# A minibinder for an Avibacterium integrase domain

The surface this binder covers runs from a set of strands, across a short loop, and along a helix that mixes polar and hydrophobic side chains. It belongs to an integrase arm-type DNA-binding domain-containing protein from Avibacterium.

Target sequence: MARKTQQLTDTQIKKAKAGEKVISLSDGGGLYLQIELSGTKTWLFKYAKPYTKKRTNKTIGNYPTITLAQARTNHSLITQIKVQLERA

The starting binder is helical and 87 residues long: MSEKEYYNFLDRVRKRVKKELPGVSDYKLQLFTGMVFMFYLDDYMSLEKAEEIAVRLMKEVSEENFKDSYEMQKDFAKLLYEELLNQ

Modelled complex:
């Protein structure tokens, strides 16, 4: 469990609003919720590409269609597959 | 790599899946398609192959066979892993 990264709660997500700029809320481990000025809330998976080390944002889906629990599961499973492929 | 590429991909998969499964849930479409798309972005497969895998596995993993979305996602992840091993 991440010691310094605070995990999101559903209350935080429901109350979160972008003011003058798009904001991103971290759940830890590279999972983020991006909030647009329009109010659209999008789950992002951030990672560094292996060969360039460039950090990249990839869309997973939208809140609340994808719940916090579902996004965490999706993120965890993607990570597990990558680890397994590296061992194979 | 853009959000536009992701949404175009999702839309193509959605249209193909709904022809055979008109009741497919939107969260399943997003979760499964997102998972496959991540591996396309990491160069594990072509975009064409990713679309074929997403559509096929979407049909093979039925929502009604699982008590919750967690177990459904686990089954999908297992099948995707097997696809990635076999290329």
């Amino acid at each position: 469990m991440a010691r310094k990264t605070q995990q999101l709660t559903d209350t935080q997500i429901k109350k979160a609003k972008a003011g003058e700029k798009v904001i991103s809320l971290s759940d830890g481990g590279g999972l983020y919720l991006q909030i647009e000025l329009s109010g659209t809330k999008t789950w992002l998976f951030k990672y560094a590409k292996p060969y360039t080390k460039k950090r990249t944002n990839k869309t997973i889906g939208n809140y609340p269609t994808i719940t916090l629990a579902q996004a965490r599961t999706n993120h965890s499973l993607i990570t597990q597959i990558k680890v397994q492929l590296e061992r194979a | 790599m853009s959000e536009k590429e992701y949404y175009n991909f999702l839309d193509r998969v959605r249209k193909r899946v709904k022809k055979e499964l008109p009741g497919v849930s939107d969260y399943k479409l997003q979760l499964f398609t997102g998972m496959v798309f991540m591996f396309y972005l990491d160069d594990y497969m072509s975009l064409e192959k990713a679309e074929e895998i997403a559509v096929r596995l979407m049909k093979e993993v039925s929502e009604e066979n699982f008590k919750d979305s967690y177990e459904m996602q686990k089954d999908f992840a297992k099948l995707l892993y097997e696809e990635l091993l076999n290329q």

All structures here are computed, and every effect comes from comparing predicted interfaces, with nothing measured. Each candidate carries changes to the parent sequence, meaning the best binder so far.

## The central contacts and their surroundings

Binder G34, in helix 2, only grazes target I60. What is the predicted verdict on G34S? Favorable: stronger binding. The serine packs against I60 and hydrogen-bonds to target K58 and the backbone of T59, though helix 1 loses hydrogen bonds. A small polar side chain probably bridges a gap that glycine leaves open. S34 joins the parent sequence.

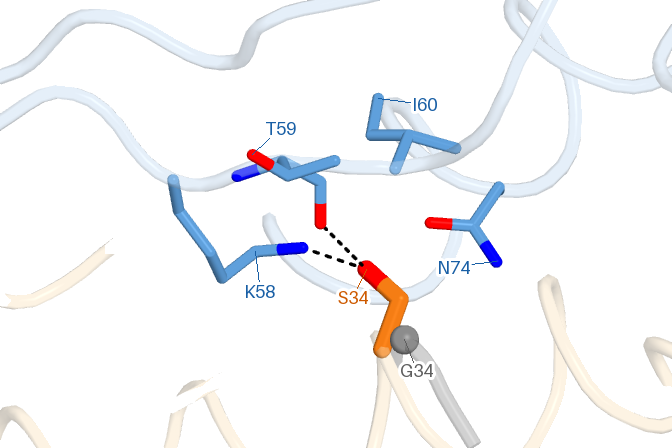
G34S beside target K58, T59, I60 and N74, with the old side chain gray, the new one orange and the target's residues blue. Each close-up shows one of several predicted models, with close polar atoms joined by dashes; the text follows the consensus of the predictions, so the two can differ.

In binder helix 4, Q73 rests on target T73 and hydrogen-bonds to N74 and the helix backbone, while L84 lies against target L85. Do Q73L and L84F together weaken or strengthen predicted binding? They weaken it greatly, and the binder finds no reliable placement. Leucine cannot make glutamine's side-chain hydrogen bonds, and phenylalanine adds bulk, so either could be responsible.

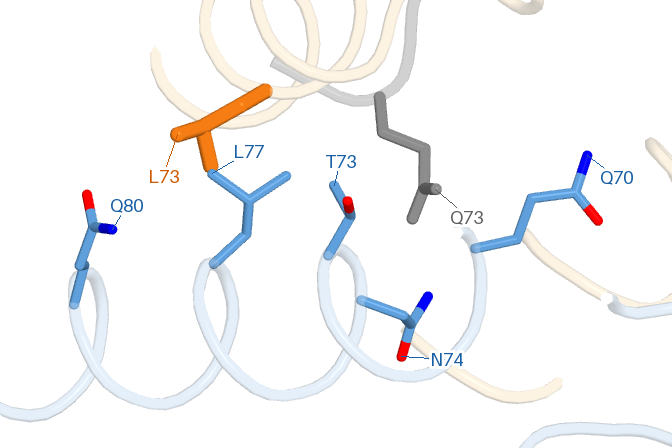
Q73L, laid onto the earlier design's pose, near target Q70, T73, N74, L77 and Q80.

Back in helix 2, D26 touches target T65, and M38 packs among target F45, Y47, K58, I78 and K82. Would you expect D26E with M38S to bind less or more avidly than the parent sequence? More avidly, the prediction says. E26 stays on T65, while S38 keeps touching I78 and hydrogen-bonds to both lysines. A hydroxyl may suit these charged neighbors, though neither change is tested alone. Both are kept.

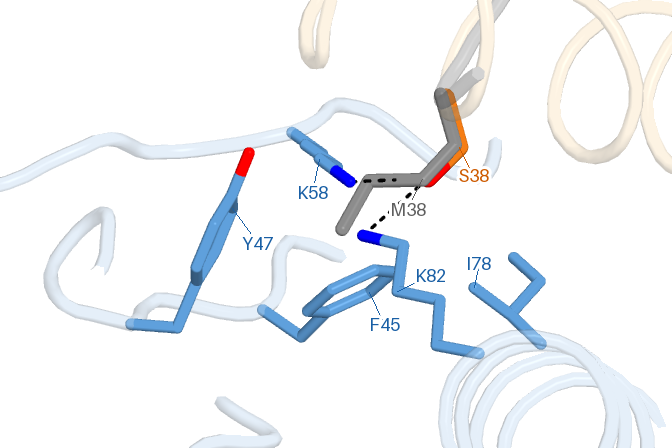
M38S among target F45, Y47, K58, I78 and K82.

L80, in binder helix 4, scarcely reaches target I81. Is L80D likely to harm binding? Yes, the predicted harm is severe, and no dependable complex emerges. So slight a contact cannot explain this. Perhaps the leucine supports the binder's own fold, where a buried charge would be costly.

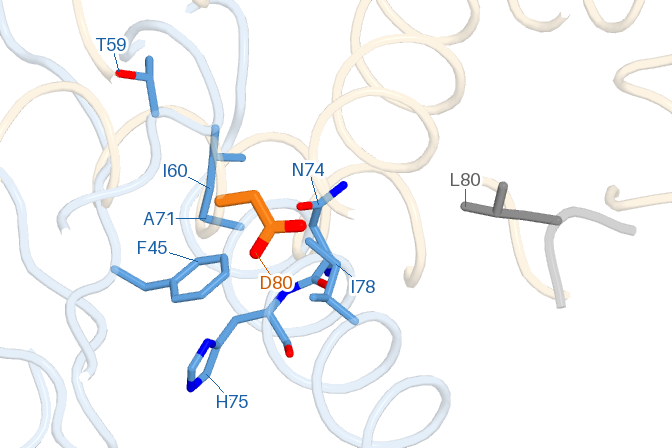
L80D, laid onto the earlier design's pose, with target F45, T59, I60, A71, N74, H75 and I78.

## The strand face and the nearby lysines

In binder helix 1, E3 sits near the like-charged target E36, and Y6 rests on T59 and hydrogen-bonds to the I60 backbone. In helix 2, F39 covers target I78, I81, K82 and L85. How do E3P, Y6H and F39S fare together? Unfavorably: predicted binding is weaker. H6 still touches T59, but P3 and S39 make no lasting contact. Uncovering the hydrophobic patch under F39 is a plausible cause, though it is not isolated.

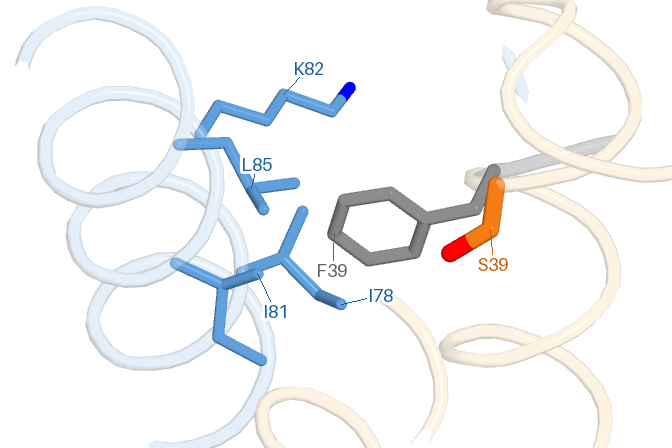
F39S facing target I78, I81, K82 and L85.

Take the same E3 and Y6, along with helix 2's L41, which leans on target K58 and makes a backbone hydrogen bond to K49. Do E3M, Y6F and L41E weaken or strengthen binding? They strengthen it in the prediction. M3 packs on target T42 and L44, F6 stays on T59, and E41 forms a salt bridge with K58. Trading repulsion for packing and pairing opposite charges could both help. All three enter the parent sequence.

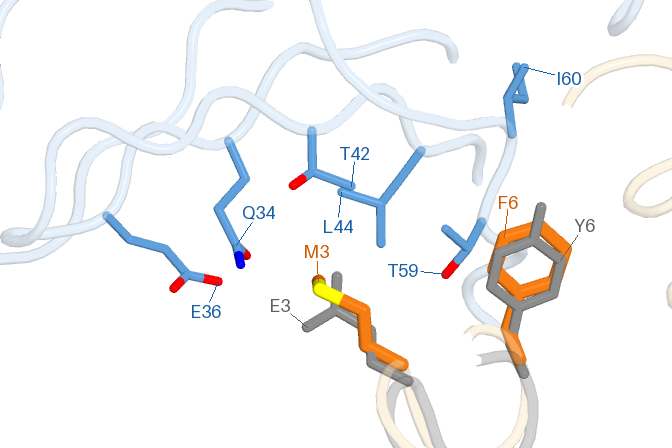
E3M and Y6F against target Q34, E36, T42, L44, T59 and I60.

With binder E41 now paired to target K58, should E41R bind less or more avidly? Less avidly, as modelled. Arginine hydrogen-bonds to target T56 and the N57 backbone, but it gives up the salt bridge and brings positive charge near K49. This lysine-rich corner appears to prefer an acid.

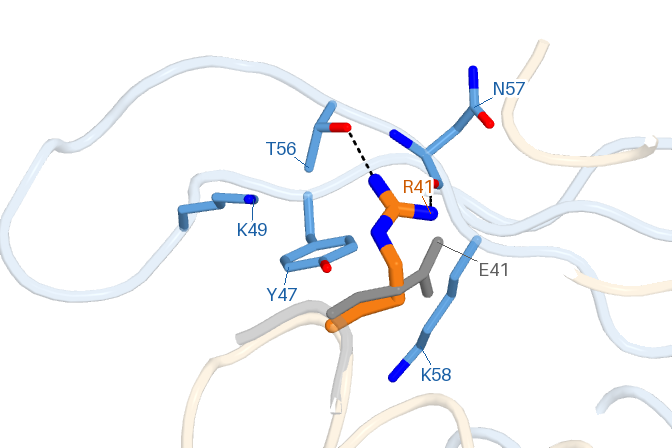
E41R near target Y47, K49, T56, N57 and K58.

## The target's loop and helix, and the flanking contacts

L31, in binder helix 2, nestles against target I66, Q70 and N74, and its backbone hydrogen-bonds to N74. Is L31P likely to be harmful? Yes, binding is predicted to fall. Proline keeps the hydrogen bond but packs only on I66. The lost packing probably matters, and proline may also distort the helix.

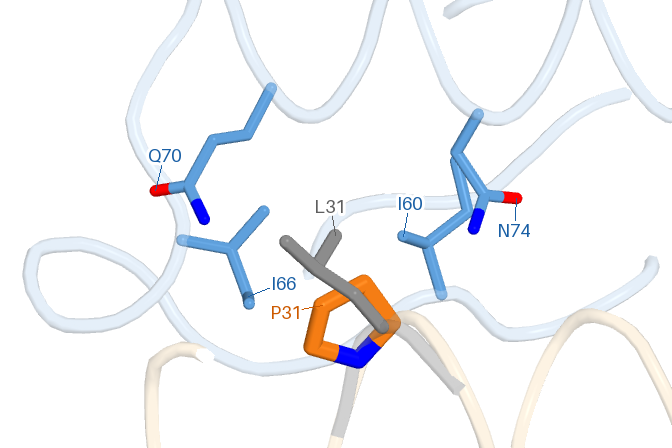
L31P beside target I60, I66, Q70 and N74.

Binder M3 lies on target T42 and L44, F6 on T59, and helix 2's M35 on L77 and I78. What is the verdict on M3Y, F6T and M35F? Unfavorable, with weaker predicted binding. T6 holds on to T59, and F35 adds target N74 to its contacts, but Y3 merely brushes T59. Losing the grip on T42 and L44 may contribute, although the three effects cannot be separated.

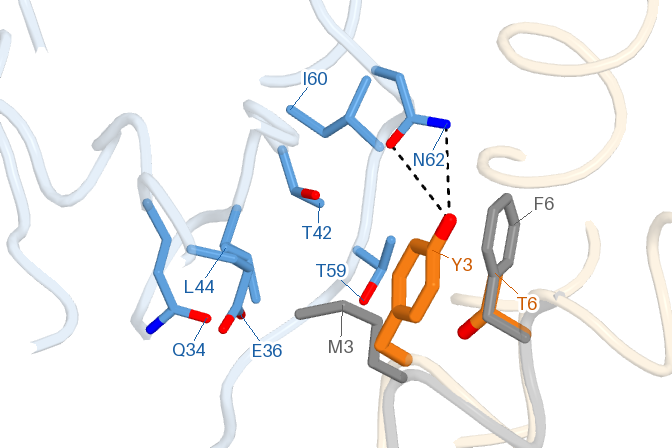
M3Y and F6T with target Q34, E36, T42, L44, T59, I60 and N62.

Helix 2's Q30 packs on target G61 and I66 and hydrogen-bonds to the N62 backbone. Binder Q73 holds target T73 and the N74 backbone, and L80 hardly meets target I81. Do Q30R, Q73L and L80F weaken or strengthen predicted binding? They weaken it sharply. R30 only skims the loop, L73 touches T73 without a hydrogen bond, and F80 gains nothing. Losing both glutamines' bonds to the target backbone is a likely part of the cost.

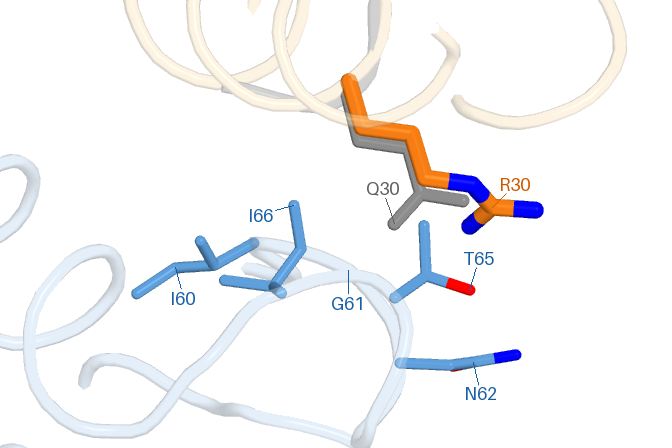
Q30R over target I60, G61, N62, T65 and I66.

Consider again binder L31, on target I66, Q70 and N74, and Q73, on target T73 and N74. Does L31I with Q73R bind less or more avidly than the parent sequence? Far less avidly, by prediction. I31 touches only I66, while R73 turns to hydrogen-bond with T73 and the Q70 backbone. Both let go of N74, as does binder S34, which suggests that this asparagine is an important anchor.

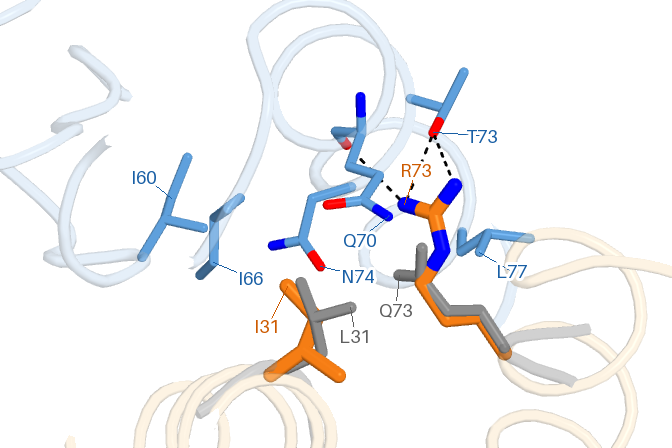
Q73R and L31I around target I60, I66, Q70, T73, N74 and L77.

Helix 2's D42 hydrogen-bonds to target Y47 and forms salt bridges with K58 and K82. Helix 4's Y81 covers target I81, Q84 and L85. Are D42L and Y81I likely to do harm? Yes, weaker binding is expected. L42 merely touches K82, the isoleucine reaches only target I81, and binder E41 loses its salt bridge too. The broken charge network is a reasonable suspect, though reduced packing may share the blame.

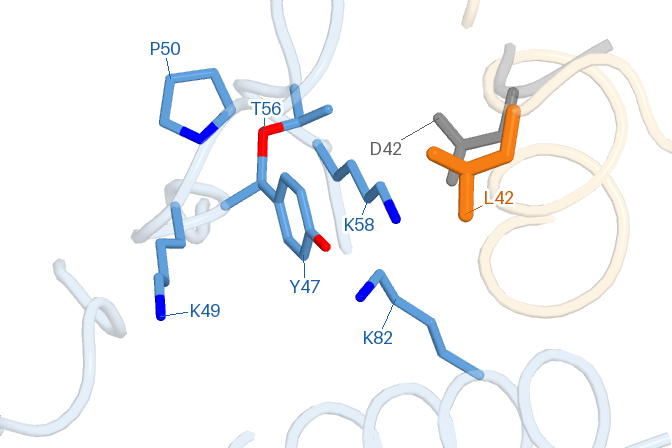
D42L among target Y47, K49, P50, T56, K58 and K82.

Binder L31 sits between hydrophobic target I66 and polar Q70 and N74. What is the verdict on L31H? Unfavorable: the computed binding is weaker. Histidine adds a hydrogen bond to N74 but leaves Q70, and further along the helix, binder S38 and F39 lose contacts. The extra bond apparently cannot make up for leucine's fit.

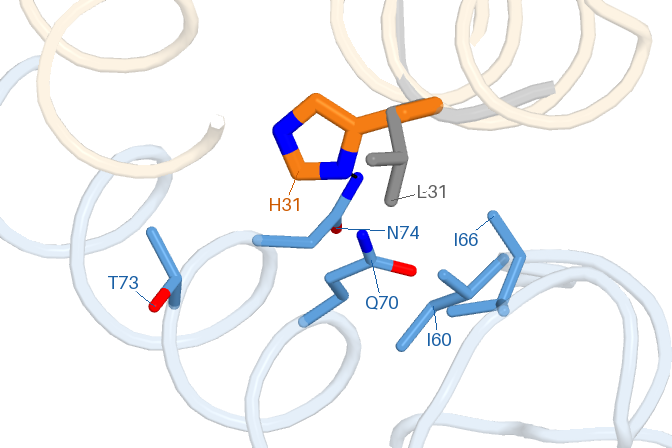
L31H near target I60, I66, Q70, T73 and N74.

Binder Q30 lies on target G61 and I66, bonded to the N62 backbone, and M35 rests on target L77 and I78. Do Q30H and M35W weaken or strengthen binding? They weaken it greatly in the prediction. Yet H30 keeps the hydrogen bond and touches more of the loop, and W35 extends to target I81. Those contacts do not explain the drop. The rings may nudge helix 2 out of place, since binder E26, L31 and S38 each lose an interaction.

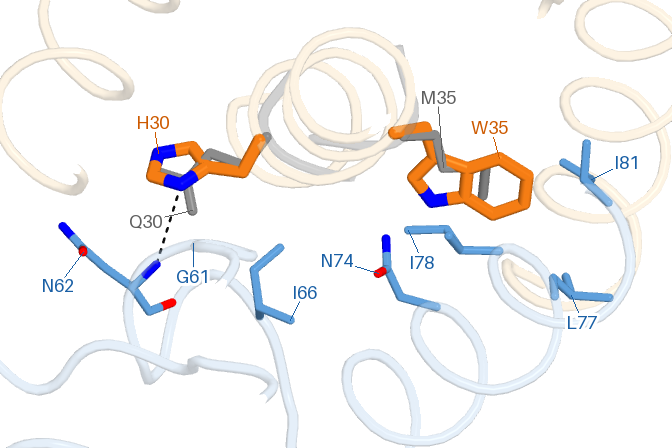
Q30H and M35W against target G61, N62, I66, N74, L77, I78 and I81.

## The rim and the middle of the interface

At the binder's N-terminal end, M3 packs on target T42 and L44. Would M3R bind less or more avidly? About equally avidly, according to the prediction. Arginine preserves that packing and adds a hydrogen bond to target Q34 and a salt bridge with E36. Such bonds may be worth little at an edge where water competes for them. The parent sequence keeps M3.

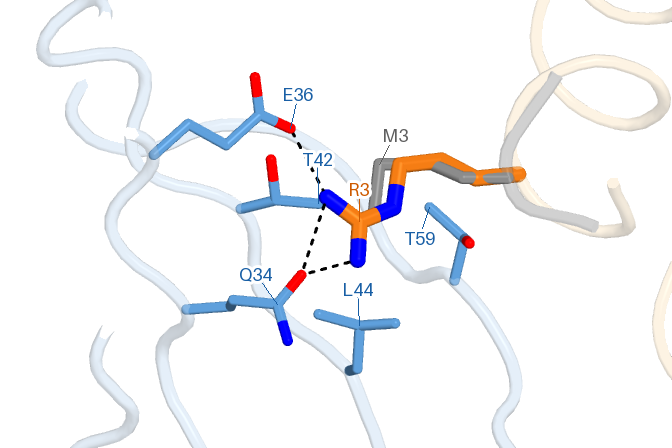
M3R with target Q34, E36, T42, L44 and T59.

Binder Q30 reaches across target G61 and I66 to the N62 backbone. Is Q30D likely to be harmful? Yes, it is predicted to weaken binding. Aspartate keeps the packing but loses the hydrogen bond, and binder E26 slips off target T65. Shorter and lacking a side-chain donor, aspartate probably cannot do glutamine's job.

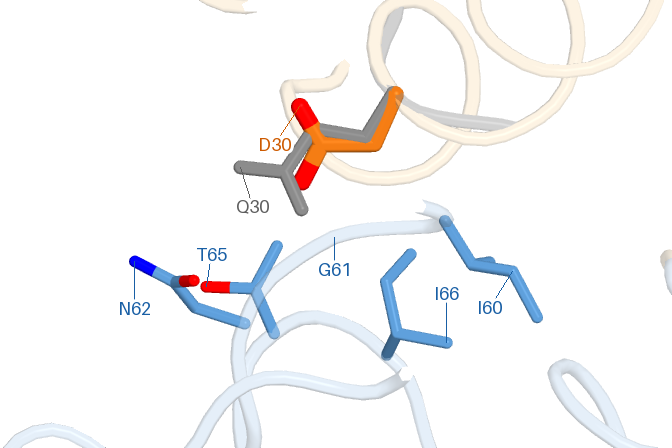
Q30D beside target I60, G61, N62, T65 and I66.

The binder's loop residues M45 and E64 have no consistent target contact, while Y81 lies on target I81, Q84 and L85. What is the predicted verdict on M45I, E64K and Y81L? Indifferent: no real change. The loop positions stay clear of the target, and leucine keeps all of tyrosine's partners, so an aromatic ring seems unnecessary there. None of these changes is carried forward.

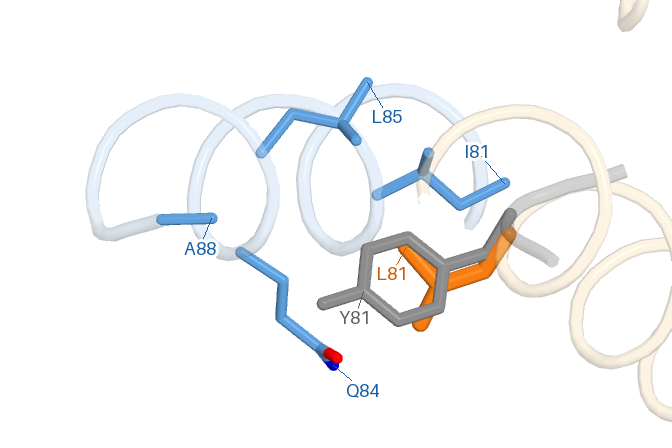
Y81L against target I81, Q84, L85 and A88.

Binder L31 contacts target I66, Q70 and N74, and helix 4's K74 lies along target L77. Do L31F and K74E weaken or strengthen predicted binding? They weaken it. F31 retains the packing partners but loses the backbone hydrogen bond to N74, and E74 hardly reaches L77. The ring may be too bulky, or glutamate too short to replace lysine's long carbon chain.

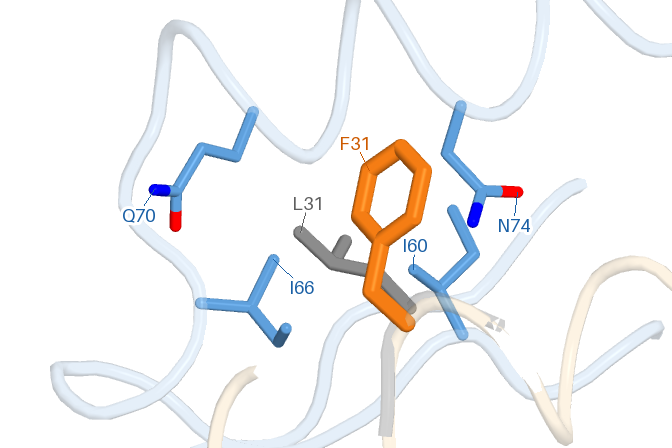
L31F beside target I60, I66, Q70 and N74.

## What this target wants from a binder

The best design carries E3M, Y6F, D26E, G34S, M38S and L41E. It is predicted to bind far better than the start, with a confidently modelled interface.

Final sequence: MSMKEFYNFLDRVRKRVKKELPGVSEYKLQLFTSMVFSFYEDDYMSLEKAEEIAVRLMKEVSEENFKDSYEMQKDFAKLLYEELLNQ

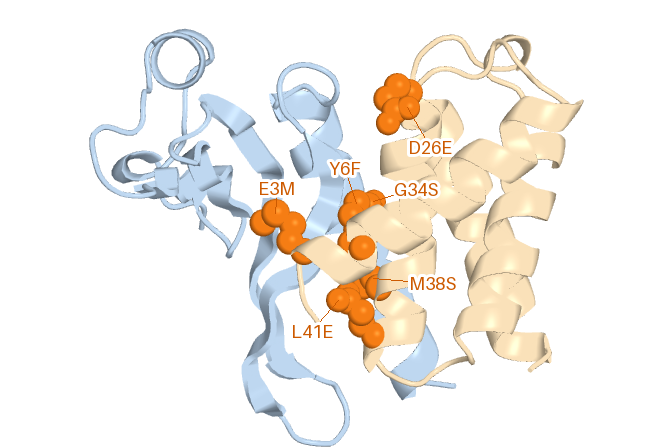
The final complex, with the target pale blue, the binder pale orange and the side chains that differ from the start as orange spheres.

The predictions favor a binder whose helix 2 carries most of the interface. They favor glutamine at 30 for the target's N62 backbone, leucine at 31 against target I66, Q70 and N74, and a small hydroxyl at 34. With less certainty, since the changes came in groups, they favor serine at 38, hydrophobic M35 and F39 on the target helix, and acidic E41 and D42 facing target K58 and K82.

On the flanks, they favor a long, flexible side chain at binder position 3 over target T42 and L44, with methionine and arginine about equal. Helix 4 does best with Q73 bonded to target N74 and L80 left in place, and with tyrosine or leucine at 81 covering the end of the target helix.

They argue against positive charge at binder position 41, aspartate at 30 or 80, and proline or histidine at 31. Every candidate that replaces Q73 or puts a large ring at 35 also does worse, though always alongside other changes. Added contacts alone are a poor guide, since several candidates gain them with no rise in predicted binding.